Engineer: The target is a putative nucleic acid-binding protein from Aurantimonadaceae: MDGPTIYLDTNVLIALVEPVAPLTPNQRVFVEQIDAGALIAVTSEIALAECLVKPLTDAVAHTVRAYYALFASQSWLAVMSVSRAVLVEAAALRAAHRMALPDAIHVASARLAEASAFVTDDRRLPVPAVEKLGWSDMPVIR

The starting minibinder is: MKFKEFQRKLGEIILDEAEELLKKDPDEAKEILANYFKYDNADLMAELPEEEVEEYLENPEKLLEFLKEKNEELKKELEKQ

Predicted complex (target, then binder):
Amino acid sequence: MDGPTIYLDTNVLIALVEPVAPLTPNQRVFVEQIDAGALIAVTSEIALAECLVKPLTDAVAHTVRAYYALFASQSWLAVMSVSRAVLVEAAALRAAHRMALPDAIHVASARLAEASAFVTDDRRLPVPAVEKLGWSDMPVIR
Amino acid sequence: MKFKEFQRKLGEIILDEAEELLKKDPDEAKEILANYFKYDNADLMAELPEEEVEEYLENPEKLLEFLKEKNEELKKELEKQ
């Protein structure tokens, strides 16, 4: 595991499993970097809970299976447990910033994983000490 | 598993569902296959002649067989690695 770690929020994972458009050129470069092992993706177990809501509500069984497959053991995606250390960090983030608990768990997880970047299109989400990148306007990561 | 292997397995899940839907709701199966072709397989679609792409988008059974063949080809490639 030699490349920088890049934290993906739930909506990025949804875009990979349930796309509504082809990848942009830079998103394709990102995916190729992941496949080559040049970057390692990181997310949280809480993202599984968030991903599952819509397909469970809509009774789309194959989409539920796809998310279980995504969160299975992958060499390219590390999935952090929602540990006590994550929860303590999330509490500190909520004390310092206005953010919902799920958001704080994501940001805490990225900080504890020492991610080089946090990928989200959420303009308002504070991500202290980690570079925030957009998915829709993803740059090439070096 | 590697990212390409995950993507292949995702395709396998989607194609298996579309195959079952062809029996019950062919219009929905057609939509699922068309979206998978356009969004997940944009490079493959871009490499094909326009008239071939149009035929696949109008004929979900043909598109299903084509995409299953490509999924099997990828599976064999990944097993060599």

How does it sit?

Analyst: Every structure and binding effect here is computed, not measured. The binder's M1 pairs with the target backbone at S73 and S75. Along binder helix 1, F3 and F6 share a largely hydrophobic patch around target W76, while I13 and E17 reach H62. From helix 2, Y39 covers the target's P19 to P22 loop, and D43 forms a salt bridge with target R28.

Engineer: Binder F3 touches target V31, I34, D35 and W76, and Y39 lies on that loop. Could F to V at position 3, with Y to M at position 39, give a tighter hold?

Analyst: No, a far looser hold is predicted. V3 keeps those neighbours, but M39 loses target P22. Both edits remove a ring, and this trial cannot divide the blame.

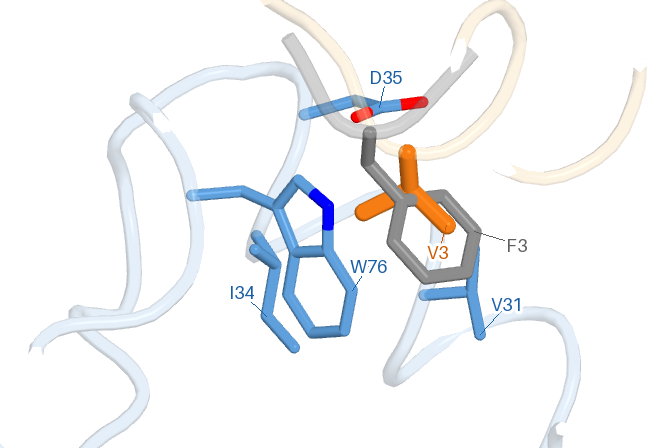
F to V at position 3 beside target V31, I34, D35 and W76, with the old side chain gray, the new orange and the target blue. Each close-up shows one of several predicted models, with close polar atoms joined by dashes; a bond that most other predictions lack is treated as absent in the text.

Engineer: Can I order Y to M at position 39 alone, replacing the ring on that loop, without losing binding?

Analyst: No, predicted binding drops. M39 again misses target P22, probably covering the loop less well than a ring. The drop is smaller than before, suggesting V3 also hurts.

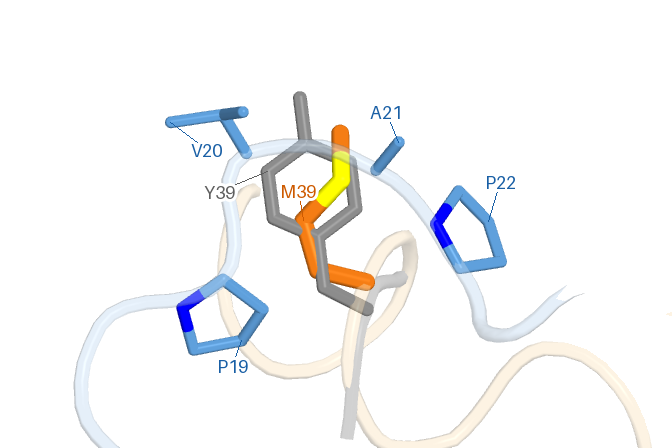
Y to M at position 39 beside target P19 to P22.

Engineer: Binder E17 rests against target H62. Does E to R at position 17 cost us anything?

Analyst: No, it gains predicted binding, and this becomes the parent. R17 also rests against H62, so the contacts leave the gain unexplained.

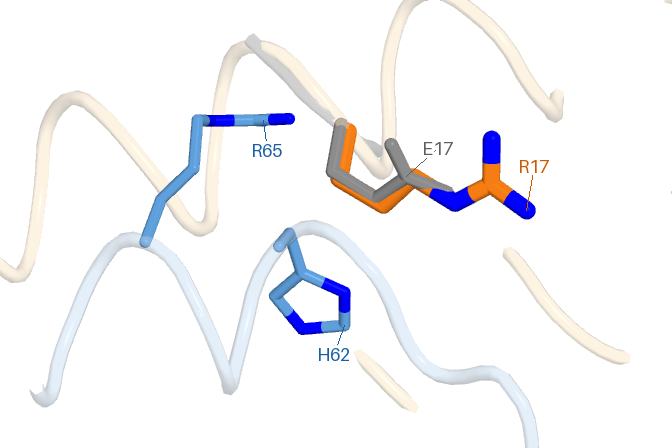
E to R at position 17 beside target H62 and R65.

Engineer: Binder I13 touches target H62 and R65. Is the variant with I to F at position 13 going to bind worse?

Analyst: Yes, worse in the prediction. F13 leaves H62 and lies against target R65, A66 and A69. The larger ring may not fit where isoleucine sits.

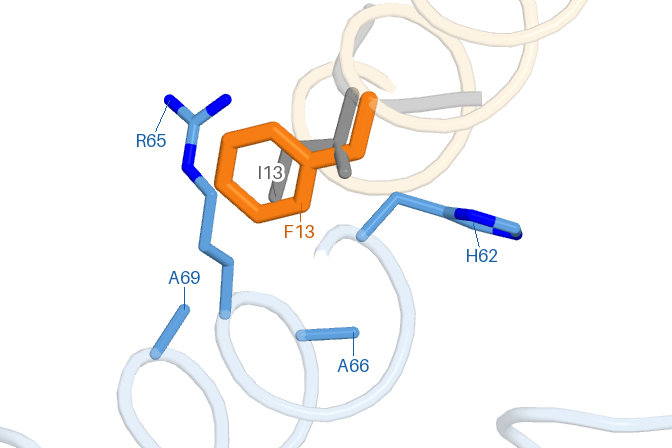
I to F at position 13 beside target H62, R65, A66 and A69.

Engineer: In helix 1, binder L10 meets target V17. Could L to M at position 10 tighten the hold?

Analyst: No, the modelled hold is much looser. M10 still meets V17, but binder M1, F3 and Y39 lose target Q74, I34 and P22 respectively. Despite new hydrogen bonds to target D35, the binder may be seated less well.

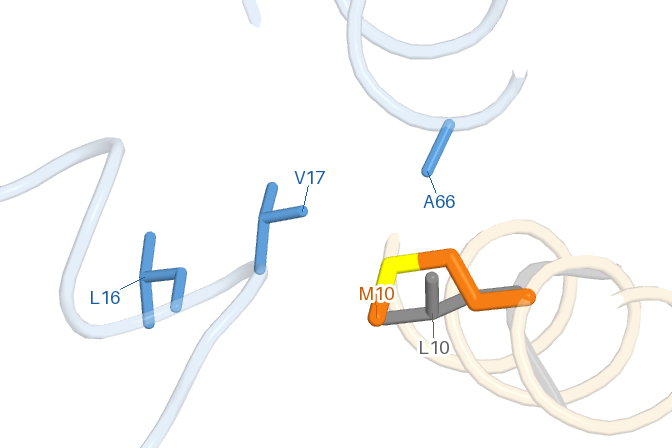
L to M at position 10 beside target L16, V17 and A66.

Engineer: The parent's F3 now reaches target L16 too, and Y39 still covers the loop. Can I safely order F to L at position 3 with Y to F at position 39?

Analyst: No, binding is expected to fall sharply. No reliable pose emerges, so neither edit can be singled out from this trial.

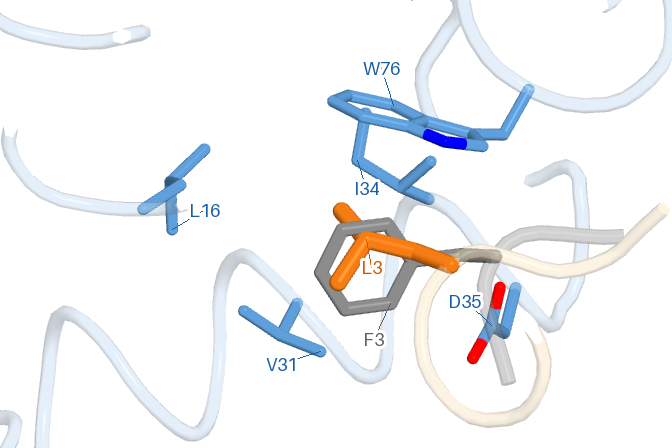
F to L at position 3 beside target L16, V31, I34, D35 and W76.

Engineer: Does F to Q at position 3, replacing the ring beside target V31 and W76, cost us anything?

Analyst: Yes, a great deal of predicted binding, and the binder's placement becomes uncertain. A polar amide is probably a poor substitute among hydrophobic neighbours.

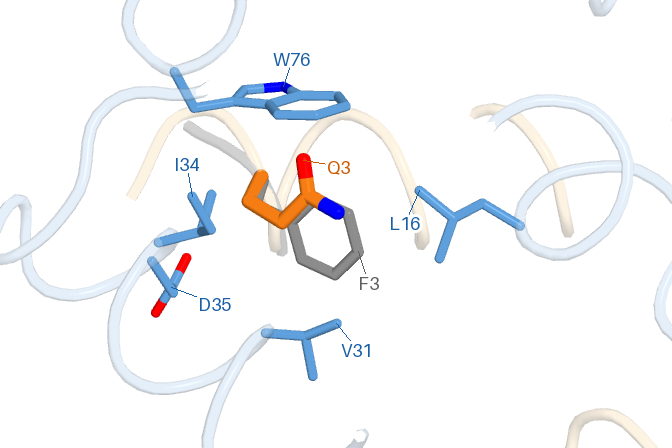
F to Q at position 3, laid onto the parent's pose, beside target L16, V31, I34, D35 and W76.

Engineer: Binder L10 contacts target V17, and Y39 the loop. Will L to F at position 10 with Y to W at position 39 bind worse?

Analyst: Yes, far worse by prediction, with no trustworthy pose. Both edits add bulk, so crowding at either site is plausible.

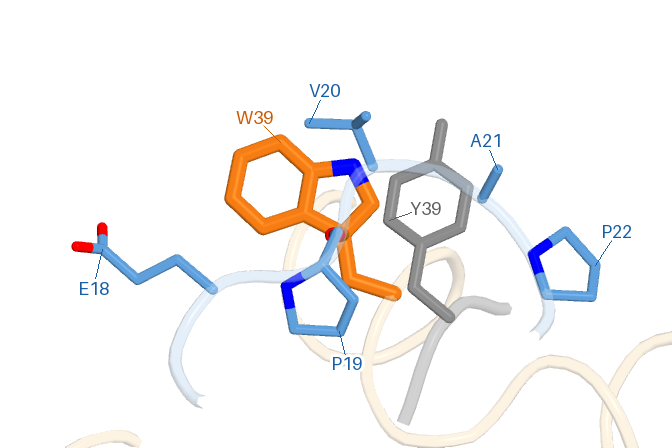
Y to W at position 39 beside target E18 to P22.

Engineer: In helix 1, binder K4 touches target D35 and hydrogen-bonds to it through its backbone. Could K to E at position 4 give a tighter hold?

Analyst: No, the computed hold is far looser, with no settled placement. The new negative charge probably repels D35.

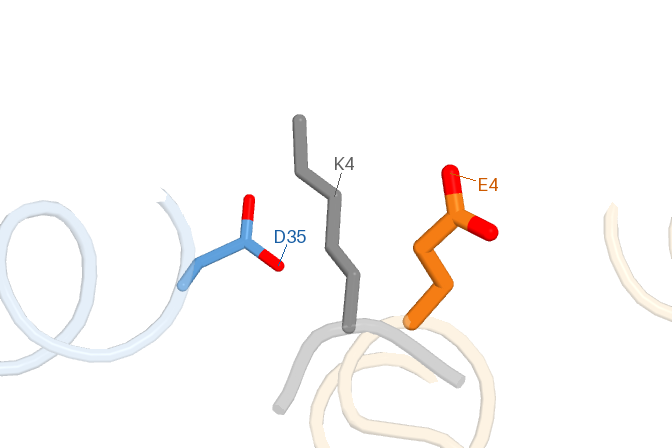
K to E at position 4 beside target D35.

Engineer: Binder F6 nestles against target A69, L70 and W76. Can I order F to N at position 6 without worrying?

Analyst: No, predicted binding drops steeply, and the pose is unresolved. Small, polar asparagine likely leaves that hydrophobic surface poorly covered.

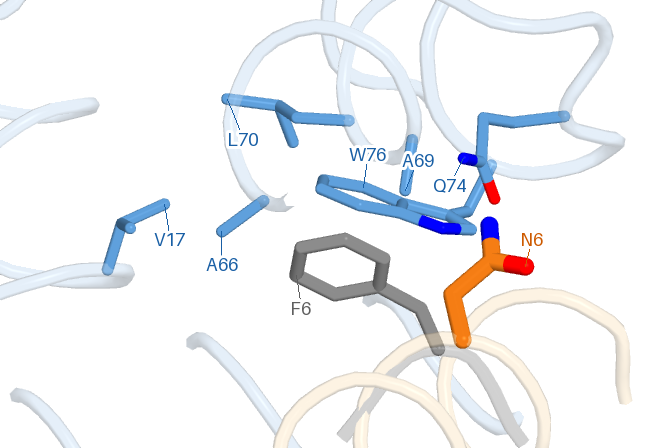
F to N at position 6, laid onto the parent's pose, with target residues including A69, L70 and W76.

Engineer: Binder M1 touches target Q74 and bonds to S75, while F3 fills the patch by W76. Does M to Y at position 1 with F to L at position 3 cost us binding?

Analyst: Yes, the predicted loss is large, with no dependable pose. Both variants carrying L3 fare badly, which casts suspicion on it, though neither isolates it.

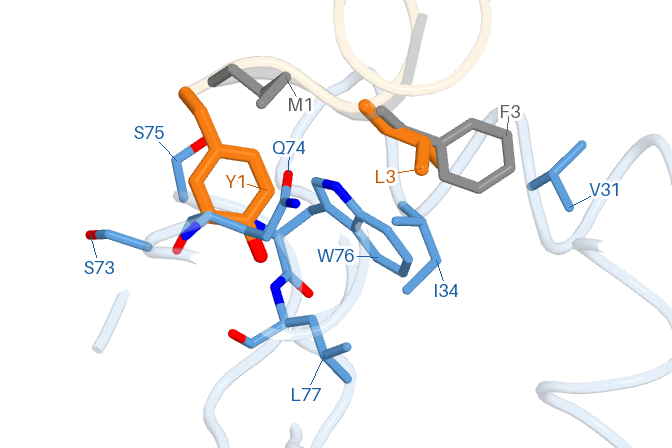
M to Y at position 1 and F to L at position 3, laid onto the parent's pose, beside target V31, I34 and S73 to L77.

Engineer: Binder Y39 spans target P19 to P22. Is Y to F at position 39 alone going to bind worse?

Analyst: No, it is predicted to bind better and becomes the parent, keeping R17. F39 retains the loop contacts, and binder F3 gains a backbone hydrogen bond to target D35. This nonpolar loop seems to suit a ring without the hydroxyl. That also points to L3 as the problem in their earlier pairing.

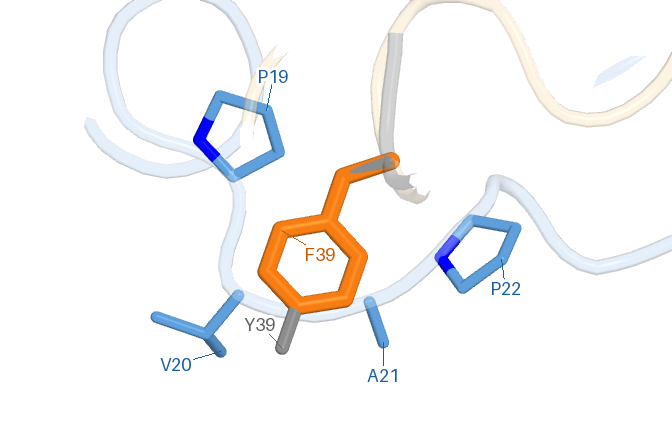
Y to F at position 39 beside target P19 to P22.

Engineer: Binder R17 meets target H62, and F39 the loop. Could R to D at position 17 with F to N at position 39 tighten the hold?

Analyst: No, a much looser hold is predicted. D17 hydrogen-bonds to H62 and N39 to the backbone of target P19, but contact with P22 goes. The new bonds apparently cannot replace what the ring, the arginine or both provide.

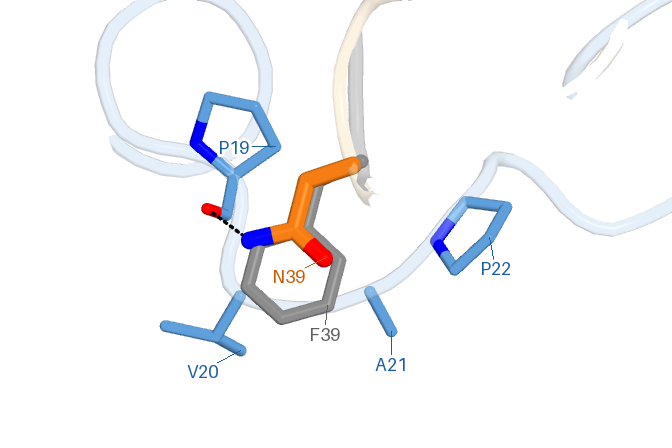
F to N at position 39 beside target P19 to P22.

Engineer: Binder K2, just before helix 1, only grazes target D35, S75 and W76. Can I safely order K to Y at position 2, with F to L at position 39 against the loop?

Analyst: No, expect a large drop in binding. Y2 makes a backbone hydrogen bond to target S75 and L39 still spans the loop, so the contacts don't explain it. Losing the flat ring may matter, but Y2 could too.

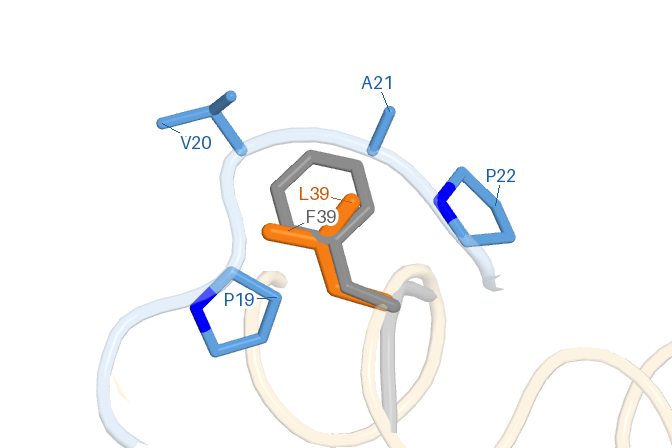
F to L at position 39 beside target P19 to P22.

Engineer: In helix 1, binder L10 touches target V17, while D16 has no steady partner. Does L to K at position 10 with D to E at position 16 cost us anything?

Analyst: No, predicted binding improves, and both edits enter the parent. K10 still touches V17 and hydrogen-bonds to the backbone of target L16 and V17. Binder E16 forms a salt bridge with target R65. Lysine probably offers both a nonpolar stem and a bonding tip, and glutamate extra reach, but either edit could carry the gain.

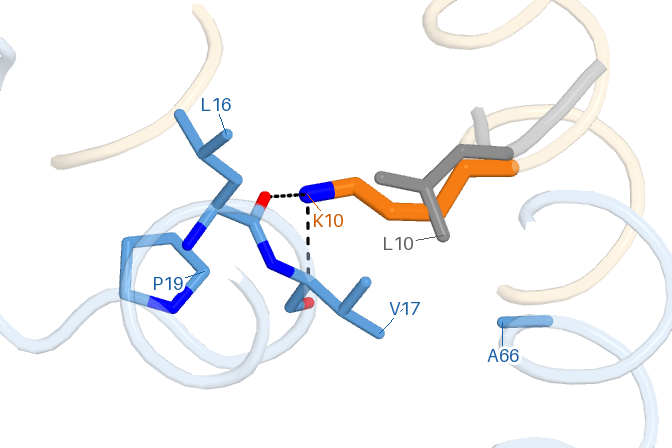
L to K at position 10 beside target L16, V17, P19 and A66.

Engineer: Binder K2 now leans on target D35 and bonds to its backbone. Is K to R at position 2 going to bind worse?

Analyst: No, about equally in the prediction, so the parent keeps K2. R2 forms a salt bridge with D35 instead, seemingly an even trade.

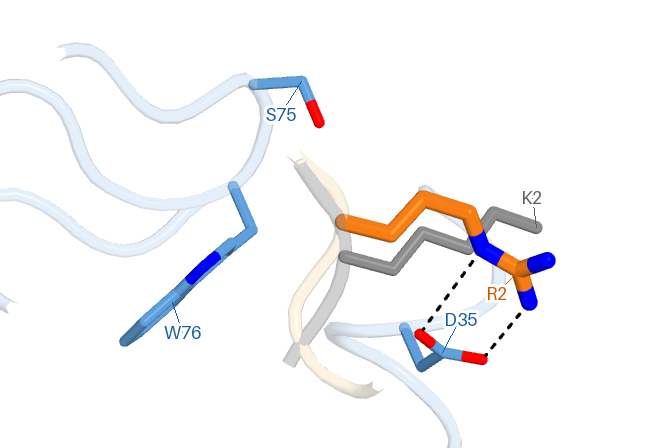
K to R at position 2 beside target D35, S75 and W76.

Engineer: Which design comes out best?

Analyst: The one carrying K10, E16, R17 and F39, with a confidently modelled interface and far better predicted binding than the start: MKFKEFQRKKGEIILERAEELLKKDPDEAKEILANYFKFDNADLMAELPEEEVEEYLENPEKLLEFLKEKNEELKKELEKQ

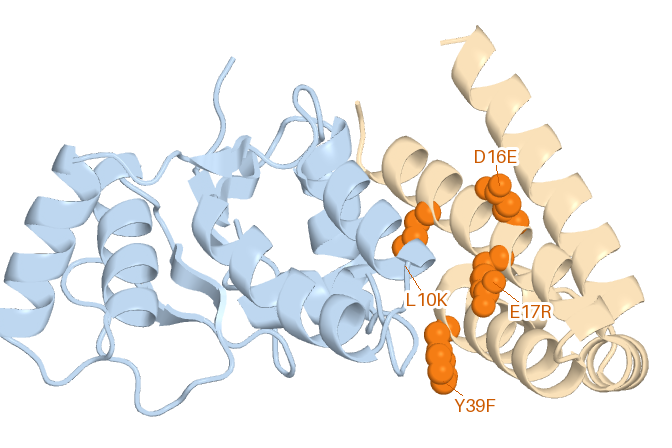
The final complex, with the target pale blue, the binder pale orange and side chains that differ from the start as orange spheres.

Engineer: What does this target want from a binder?

Analyst: The predictions favor phenylalanine at binder positions 3 and 6, around target W76, and at 39, across the target's P19 to P22 loop. They favor isoleucine over phenylalanine at 13, arginine over glutamate at 17, and K10 with E16 as a pair, reaching the target's backbone and R65. Near target D35, they favor lysine at 4 and accept lysine or arginine at 2. They disfavor glutamate at 4, methionine at 10, enlarging 10 and 39 together, and trading any of the three rings for an aliphatic or polar side chain.